The target is a bacterial ABM domain-containing protein, and the binder is an antibody Fv. Every structure and outcome here comes from computational prediction, and real binding may differ.

Target sequence: MDIPAGAIVREWSALVETARVDEYLTFMRDTTYDRYVAIDGNLGTHIHSRDLGDGRTEVRVLSHWRDEAAIRAFAGYDIQRPISYPDDDEFLLEHPQPVRHWTLR

Starting design: VH: QVQLQQPGAELVKPGASVKLSCKASGYTFTRYAMHWVKQRPGRGLEWIGRIKPLNGLIKYNEKFKSKATLTVDKPSSTAYMQLSSLTSEDSAVYYCARYIREGKRYTMYWGQGTTVTVSS VL: QAVVTQESALTTSPGETVTLTCRSSTGAITINNWVNWVQEKPDHLFTGLIGGINNRYPGVPARFSGSLIGNKAALTITGAQTEDEAIYFCALWDDYRWVFGGGTKLTVL

The two are predicted to dock like this:
């Protein structure tokens, strides 16, 4: 699927134990993924992981959005704040990194 | 089977401190946060905070930050909450509770609660 | 900090449908509040019923359902039974904390 130039990319990332990453990814696929893609104006959402080699794994969600209004429908008025989930409190090794937004060129 | 064992009652004097215990079994203690909740009649349930046994990270409800101290003892799989400078407002039932992720679902398990009575 | 409000008491009869509600002082309850419903039976026996607004915990009877209605979260018991007499608490995830309501005492006569 071609995503048009000018779309907004929203990046959320955090660290989990590598031993628990499959459990966390299952939670994300079963619960959080659907909440992204259900929003009108979500153009696609992808979950990535990267094993850091020290018992930690970085998990990243990249979501593509038509415009800022679509992101507000997902994240509320302050789109810079990460959406928090109770399961995140159980899995995350530290506070999630700040959300970053990018413009697709 | 997940179990959270709490003592049934504690009778304490005003101004003293009490340390409440919650012994966990039936799961890997270090994988999940332990939550503490206060119950008084007519006041509902109040979340006090939680501690992550793996790394000792604590989050408090600001209301309780000067009242409660959360700790864990990993070898005994026991979580503790110390309540300081006790007053009659601290008389309540205190629960430990934990949140288990199982596949596509999750379940909150509760201890039986410890009734703390502050009386002179 | 949010204050969560519930009906203090409701009465129903076996076979009837009853709806309990949960409201936040900070505004409309949304999917990001991860609404949980918990049942308390005598001797402080707590059982989780619903998580994430509408997901029943395993073993919870199908007569229990959760939803968002207007600005509130709702727990609906379709075809109430005498064993459903209990206190029901909602909990909202807000700003990295759980905020509990005051509880609704449901009487089934």
């Amino acid at each position: 699927m071609d995503i048009p130039a000018g779309a907004i990319v929203r990046e959320w990332s955090a660290l989990v134990e590598t031993a628990r990453v499959d459990e966390y990814l299952t939670f994300m696929r079963d619960t959080t993924y659907d909440r992204y893609v259900a929003i009108d104006g979500n153009l696609g959402t992808h979950i990535h992981s990267r094993d850091l080699g020290d018992g930690r794994t970085e998990v990243r969600v990249l979501s593509h959005w038509r415009d800022e209004a679509a992101i507000r429908a997902f994240a509320g008025y302050d789109i810079q704040r990460p959406i928090s989930y109770p399961d995140d409190d159980e899995f995350l090794l530290e506070h999630p990194q700040p959300v970053r937004h990018w413009t697709l060129r | 089977q997940v179990q959270l064992q709490q003592p049934g009652a504690e009778l304490v004097k005003p101004g003293a401190s009490v340390k409440l215990s919650c012994k966990a079994s039936g799961y890997t203690f270090t994988r999940y946060a332990m939550h503490w909740v206060k119950q008084r009649p007519g006041r509902g349930l109040e979340w006090i905070g939680r501690i992550k046994p793996l790394n000792g990270l604590i989050k408090y409800n600001e209301k309780f930050k000067s009242k409660a101290t959360l700790t864990v003892d990993k070898p005994s799989s026991t979580a503790y909450m110390q309540l300081s400078s006790l007053t009659s407002e601290d008389s309540a039932v205190y629960y430990c509770a934990r949140y288990i992720r199982e596949g596509k679902r999750y379940t909150m398990y509760w201890g039986q609660g410890t009734t703390v009575t502050v009386s002179s | 900090q949010a204050v969560v409000t519930q009906e203090s008491a409701l009465t129903t009869s076996p076979g009837e449908t009853v709806t309990l509600t949960c409201r936040s002082s900070t505004g409309a309850i949304t999917i990001n509040n991860w609404v949980n419903w918990v049942q308390e039976k005598p001797d402080h026996l707590f059982t989780g019923l619903i998580g994430g607004i509408n997901n029943r915990y395993p073993g919870v009877p199908a007569r229990f359902s959760g939803s968002l209605i207007g600005n509130k979260a709702a727990l609906t018991i379709t075809g109430a039974q005498t064993e459903d007499e209990a206190i029901y608490f909602c909990a909202l995830w807000d700003d990295y904390r759980w905020v509990f309501g005051g509880g609704t005492k449901l009487t089934v006569l």

Numbering is sequential along each chain. Binder residues are marked HC (heavy chain) or LC (light chain), and unmarked residues are the target's.

The starting design sits over the stretch from Ser84 to Glu90. LC Trp34, LC Trp93, LC Trp98 and HC Tyr99 gather around Pro86, while HC Arg31, HC Arg50 and HC Arg101 form salt bridges with Glu23, Asp89 and Asp87, respectively. Each mutant is compared with the baseline, the best design so far.

Problem: What do HC R31P and HC Y32L do together in CDR-H1?

Solution: Predicted binding stays about the same. Proline gives up the arginine's salt bridge to Glu23 and its contacts with Arg20, while leucine rests against Glu90 as tyrosine does. New salt bridges, from HC Arg101 to Asp30 and LC Asp94 to Arg81, may compensate.

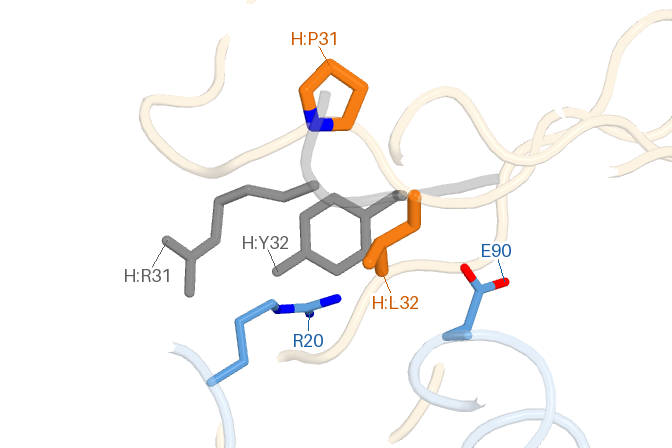
HC R31P and HC Y32L near the target's Arg20 and Glu90, with old side chains gray, new ones orange and target residues blue. The close-ups each come from a single predicted structure, whose polar contacts are dashed; the text follows the consensus of the predictions, so the two can differ.

Problem: How does a mutant with HC Y32N and LC Y96H fare?

Solution: There is no clear predicted gain or loss. HC Asn32 only grazes Glu90. LC His96 keeps the tyrosine's contact with His95, reaches Pro96 and hydrogen bonds to Ser84. LC Trp93 loses a hydrogen bond to that serine, suggesting an even trade.

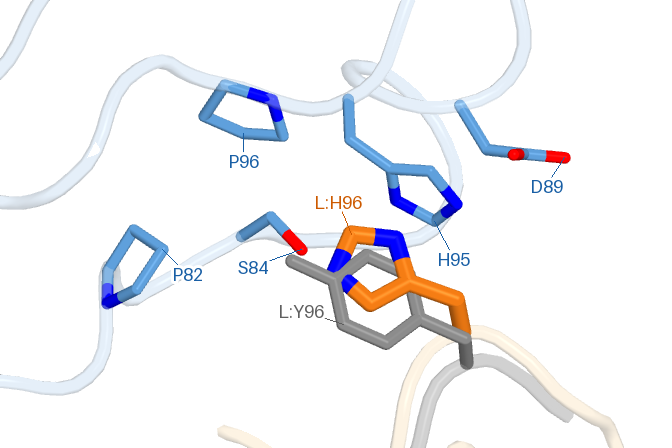
LC Y96H among the target's Pro82, Ser84, Asp89, His95 and Pro96.

Problem: What follows from removing a methyl group with HC A33G?

Solution: The complex is predicted to be about as stable as before. This position hydrogen bonds to Glu90 through its backbone, which glycine does too.

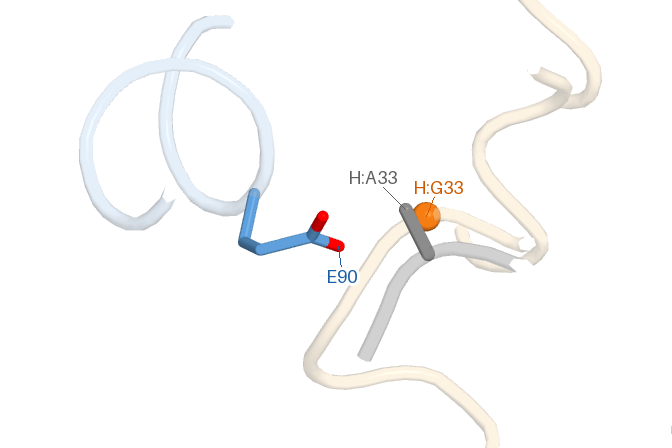
HC A33G beside the target's Glu90.

Problem: What is the effect of pairing HC N55K with HC Y99W?

Solution: Predicted binding holds level. Where asparagine only brushes Leu93, the longer, positive HC Lys55 forms a salt bridge with Glu17. However, HC Trp99 loses the tyrosine's contact with Pro86, so the effects may cancel.

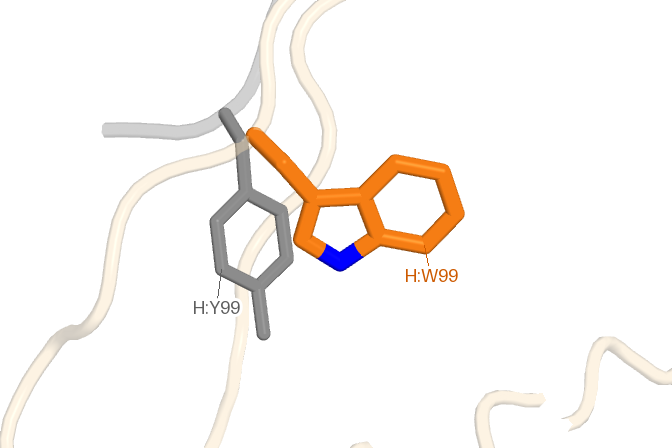
HC Y99W, with no target residue near enough to draw.

Problem: How does the conservative edit HC R31K compare with the baseline?

Solution: The two are predicted to bind similarly. Lysine keeps the Glu23 salt bridge and remains near the like charge of Arg20, but no longer packs against or hydrogen bonds to it. Elsewhere, the backbone of LC Asp95 gains a hydrogen bond to Ser84.

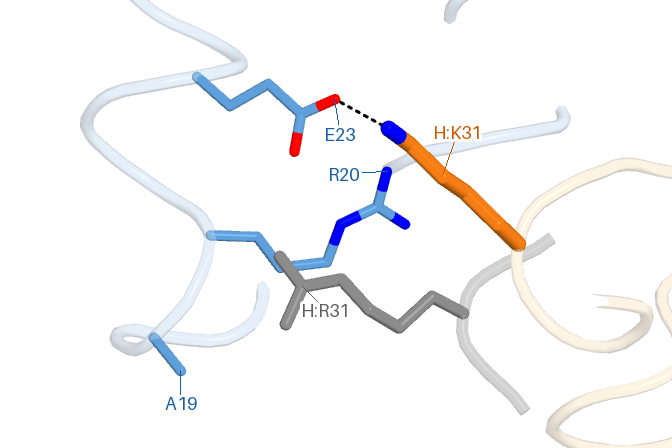
HC R31K with the target's Ala19, Arg20 and Glu23.

Problem: What happens when HC H35A accompanies HC Y106W?

Solution: The pair is predicted neither to stabilize nor to destabilize the complex. Alanine drops the histidine's faint contact with Glu90. HC Trp106 lies against Pro86, Asp87 and Glu90 and hydrogen bonds to Asp87, which the tyrosine hardly reaches. Meanwhile LC Asn32 lets go of Phe74 and Ile83, possibly offsetting those contacts.

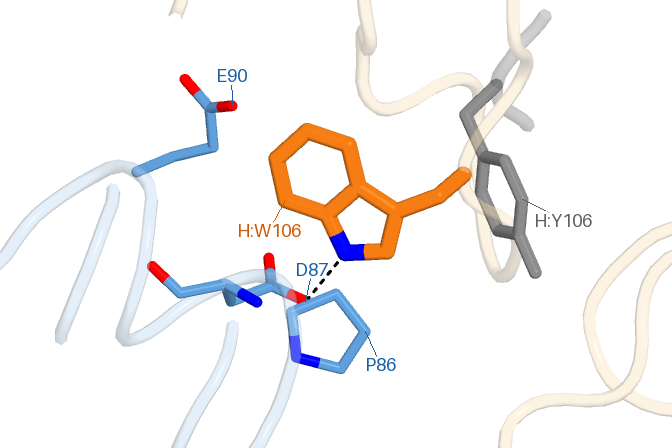
HC Y106W against the target's Pro86, Asp87 and Glu90.

Problem: What comes of placing histidines in CDR-H3 with HC Y99H and HC G103H?

Solution: Predicted binding is essentially unchanged. The smaller ring of HC His99 still covers Pro86, and HC position 103 makes no lasting target contact as either glycine or histidine.

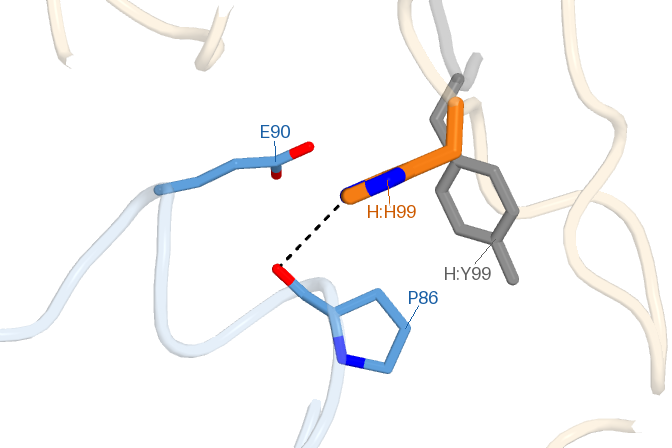
HC Y99H near the target's Pro86 and Glu90.

Problem: What does a large aromatic side chain do in HC G103Y?

Solution: It leaves predicted stability where it is. Like glycine, the tyrosine finds no steady partner on the target, so its bulk appears to go unused.

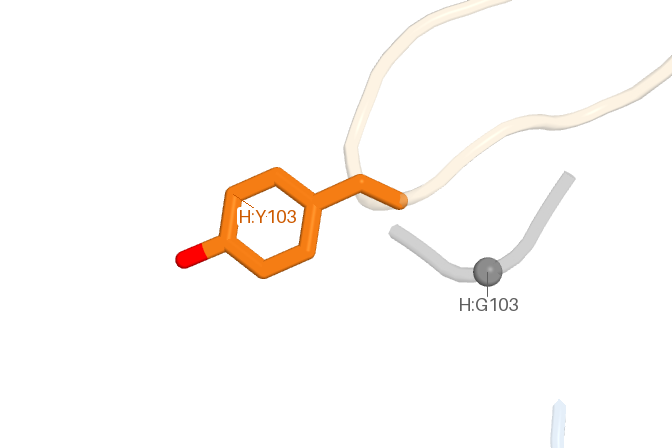
HC G103Y, with no target residue within drawing range.

Problem: How does the interface respond to a negative charge from HC L57E?

Solution: No appreciable change in binding is predicted. Leucine only skims Leu93, and glutamate makes no steady contact. HC Lys52 loses its hydrogen bond to the Leu92 backbone and LC Trp93 leaves Asp89, while LC Ile31 picks up Ile39.

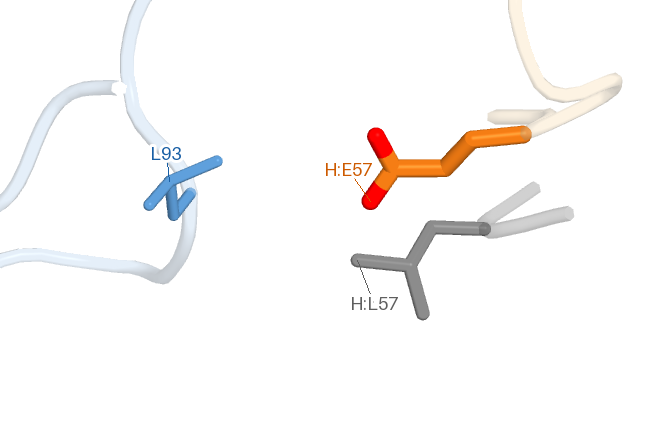
HC L57E near the target's Leu93.

Problem: What results from exchanging charge for an aromatic ring with HC R50W?

Solution: The mutant roughly matches the baseline in predicted binding. The Asp89 salt bridge goes, but tryptophan packs against Asp89 and His95, which LC Trp93 and LC Tyr96 respectively release. HC Arg31 gains a salt bridge to Glu90 and HC Leu57 meets Glu94, perhaps restoring the balance.

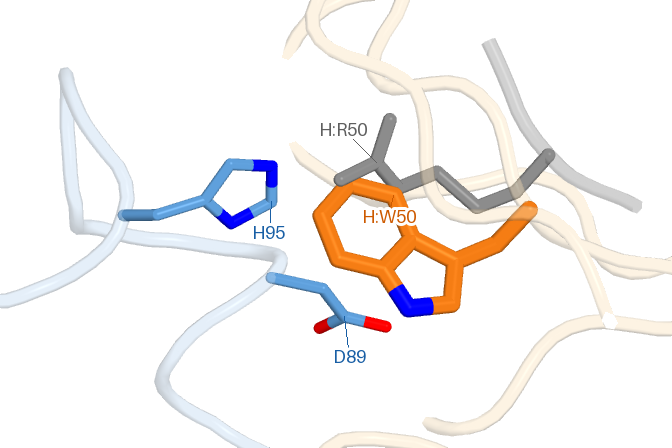
HC R50W beside the target's Asp89 and His95.

Problem: How do HC G103D and LC I31L perform together?

Solution: Their predicted effect is neutral. HC Asp103 stays off the target, and LC Leu31 reproduces the isoleucine's packing and backbone hydrogen bond with Arg35. Again HC Arg31 pairs with Glu90 as LC Trp93 leaves Asp89.

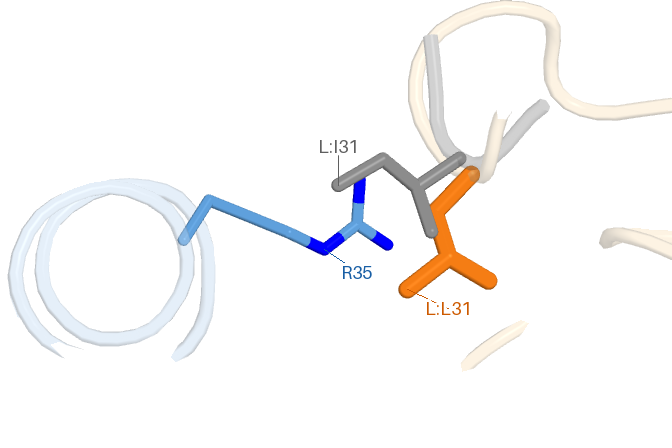
LC I31L next to the target's Arg35.

Problem: What does a small polar side chain do in LC I31T?

Solution: This edit is predicted to strengthen binding, and the mutant becomes the baseline. Threonine keeps the backbone hydrogen bond to Arg35 and replaces the isoleucine's packing with a side-chain hydrogen bond. Either its hydroxyl or its smaller size could suit the space beside this arginine.

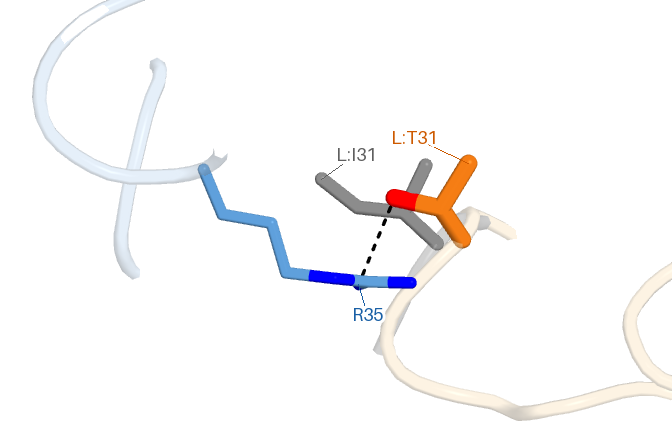
LC I31T next to the target's Arg35.

Problem: What is the result of removing a hydroxyl with LC Y96F?

Solution: Predicted binding barely moves, and the edit is set aside. In this baseline, LC Tyr96 packs against Ser84 and Pro96 and makes a backbone hydrogen bond to Ser84. Phenylalanine loses that bond but preserves the packing, so the ring seems sufficient.

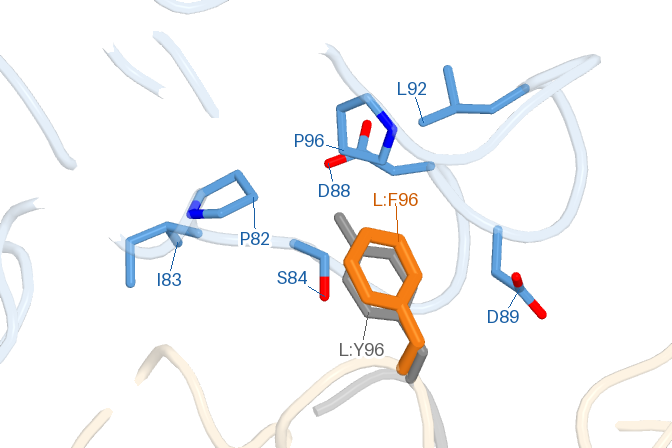
LC Y96F amid target residues including Ser84, Asp89 and Pro96.

Problem: What happens when HC Y106M is combined with LC Y96F?

Solution: The result is a large predicted gain, and both edits join LC I31T in the baseline. HC Met106 keeps the contacts that tyrosine by now makes with Pro86 and Asp87, minus the hydrogen bond to Asp87. LC Phe96 again loses the Ser84 hydrogen bond, but adds Asp89 to its packing. LC Asn32 switches a hydrogen bond from Arg35 to Tyr85, HC Leu57 meets Glu94, and HC Tyr32 and HC Arg50 stop packing against Glu90 and Asp89, respectively.

Since LC Y96F alone is neutral, the methionine probably matters, by itself or through the pairing. Its flexible side chain may let the interface settle better than a rigid ring does, though the contacts do not explain the size of the gain.

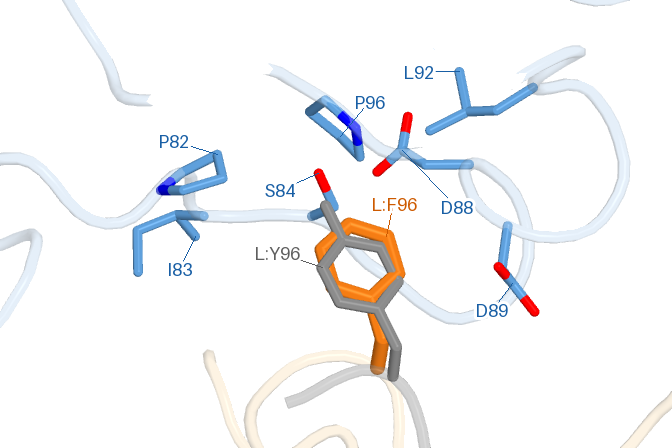
LC Y96F surrounded by target residues including Ser84, Asp89, Leu92 and Pro96.

Problem: What do the nonpolar replacements HC Y32F and LC T31V do?

Solution: Binding is predicted to stay much the same, so neither is kept. HC Phe32, like tyrosine, scarcely reaches Glu90. LC Val31 retains the backbone hydrogen bond to Arg35 and trades the hydroxyl's bond for packing. Valine resembles threonine in shape, so compactness may explain the earlier gain better than polarity, although the accompanying edit leaves this uncertain.

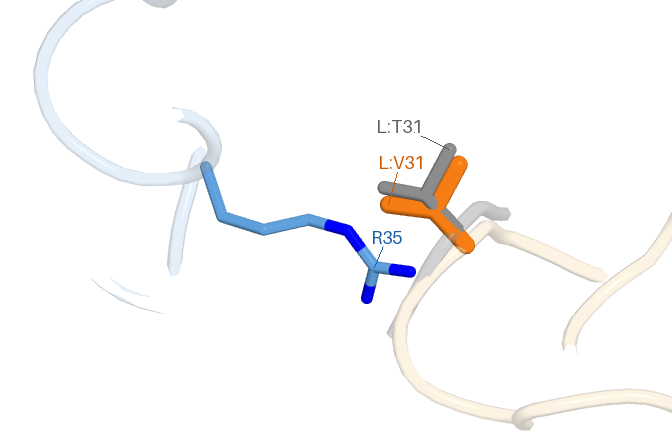
LC T31V next to the target's Arg35.

The best design overall carries LC I31T, HC Y106M and LC Y96F. It is predicted to bind far more strongly than the start, with moderate confidence in the modelled interface.

Final design: VH: QVQLQQPGAELVKPGASVKLSCKASGYTFTRYAMHWVKQRPGRGLEWIGRIKPLNGLIKYNEKFKSKATLTVDKPSSTAYMQLSSLTSEDSAVYYCARYIREGKRMTMYWGQGTTVTVSS VL: QAVVTQESALTTSPGETVTLTCRSSTGAITTNNWVNWVQEKPDHLFTGLIGGINNRYPGVPARFSGSLIGNKAALTITGAQTEDEAIYFCALWDDFRWVFGGGTKLTVL

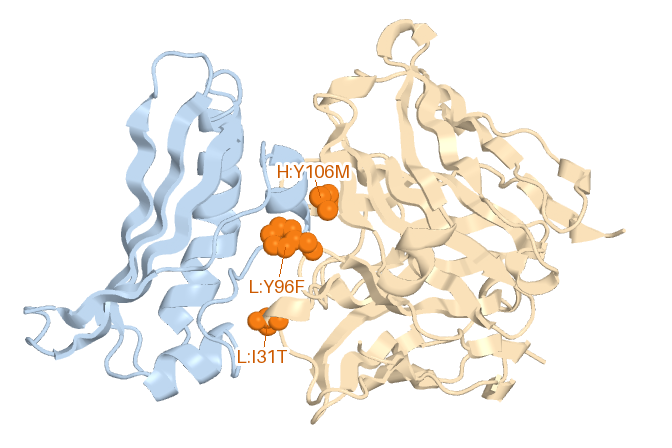
The whole final complex, with the target pale blue, the binder pale orange and side chains that differ from the start as orange spheres.

The predictions favor a binder that surrounds Tyr85 and Pro86 with nonpolar surface, here from LC Trp34, LC Trp93 and LC Trp98, ringed by polar contacts. They favor flexible methionine at HC 106 against Pro86 and Asp87, together with phenylalanine at LC 96 against Ser84, Asp89 and Pro96. Beside Arg35, LC 31 does best with a compact side chain, threonine or apparently valine, and its backbone hydrogen bond intact.

HC Arg101 and HC Arg50 complement the acidic Asp87 and Asp89, although tryptophan can stand in at HC 50. Hydrogen bonds from HC Lys52, LC Asn32 and the backbone of HC 33 secure the edges. No mutant shows a clear predicted loss, so what to avoid is mostly unproductive change: bulk or charge at HC 103, which stays off the target, larger rings at HC 99 or HC 106, and swaps at HC 31 or HC 32.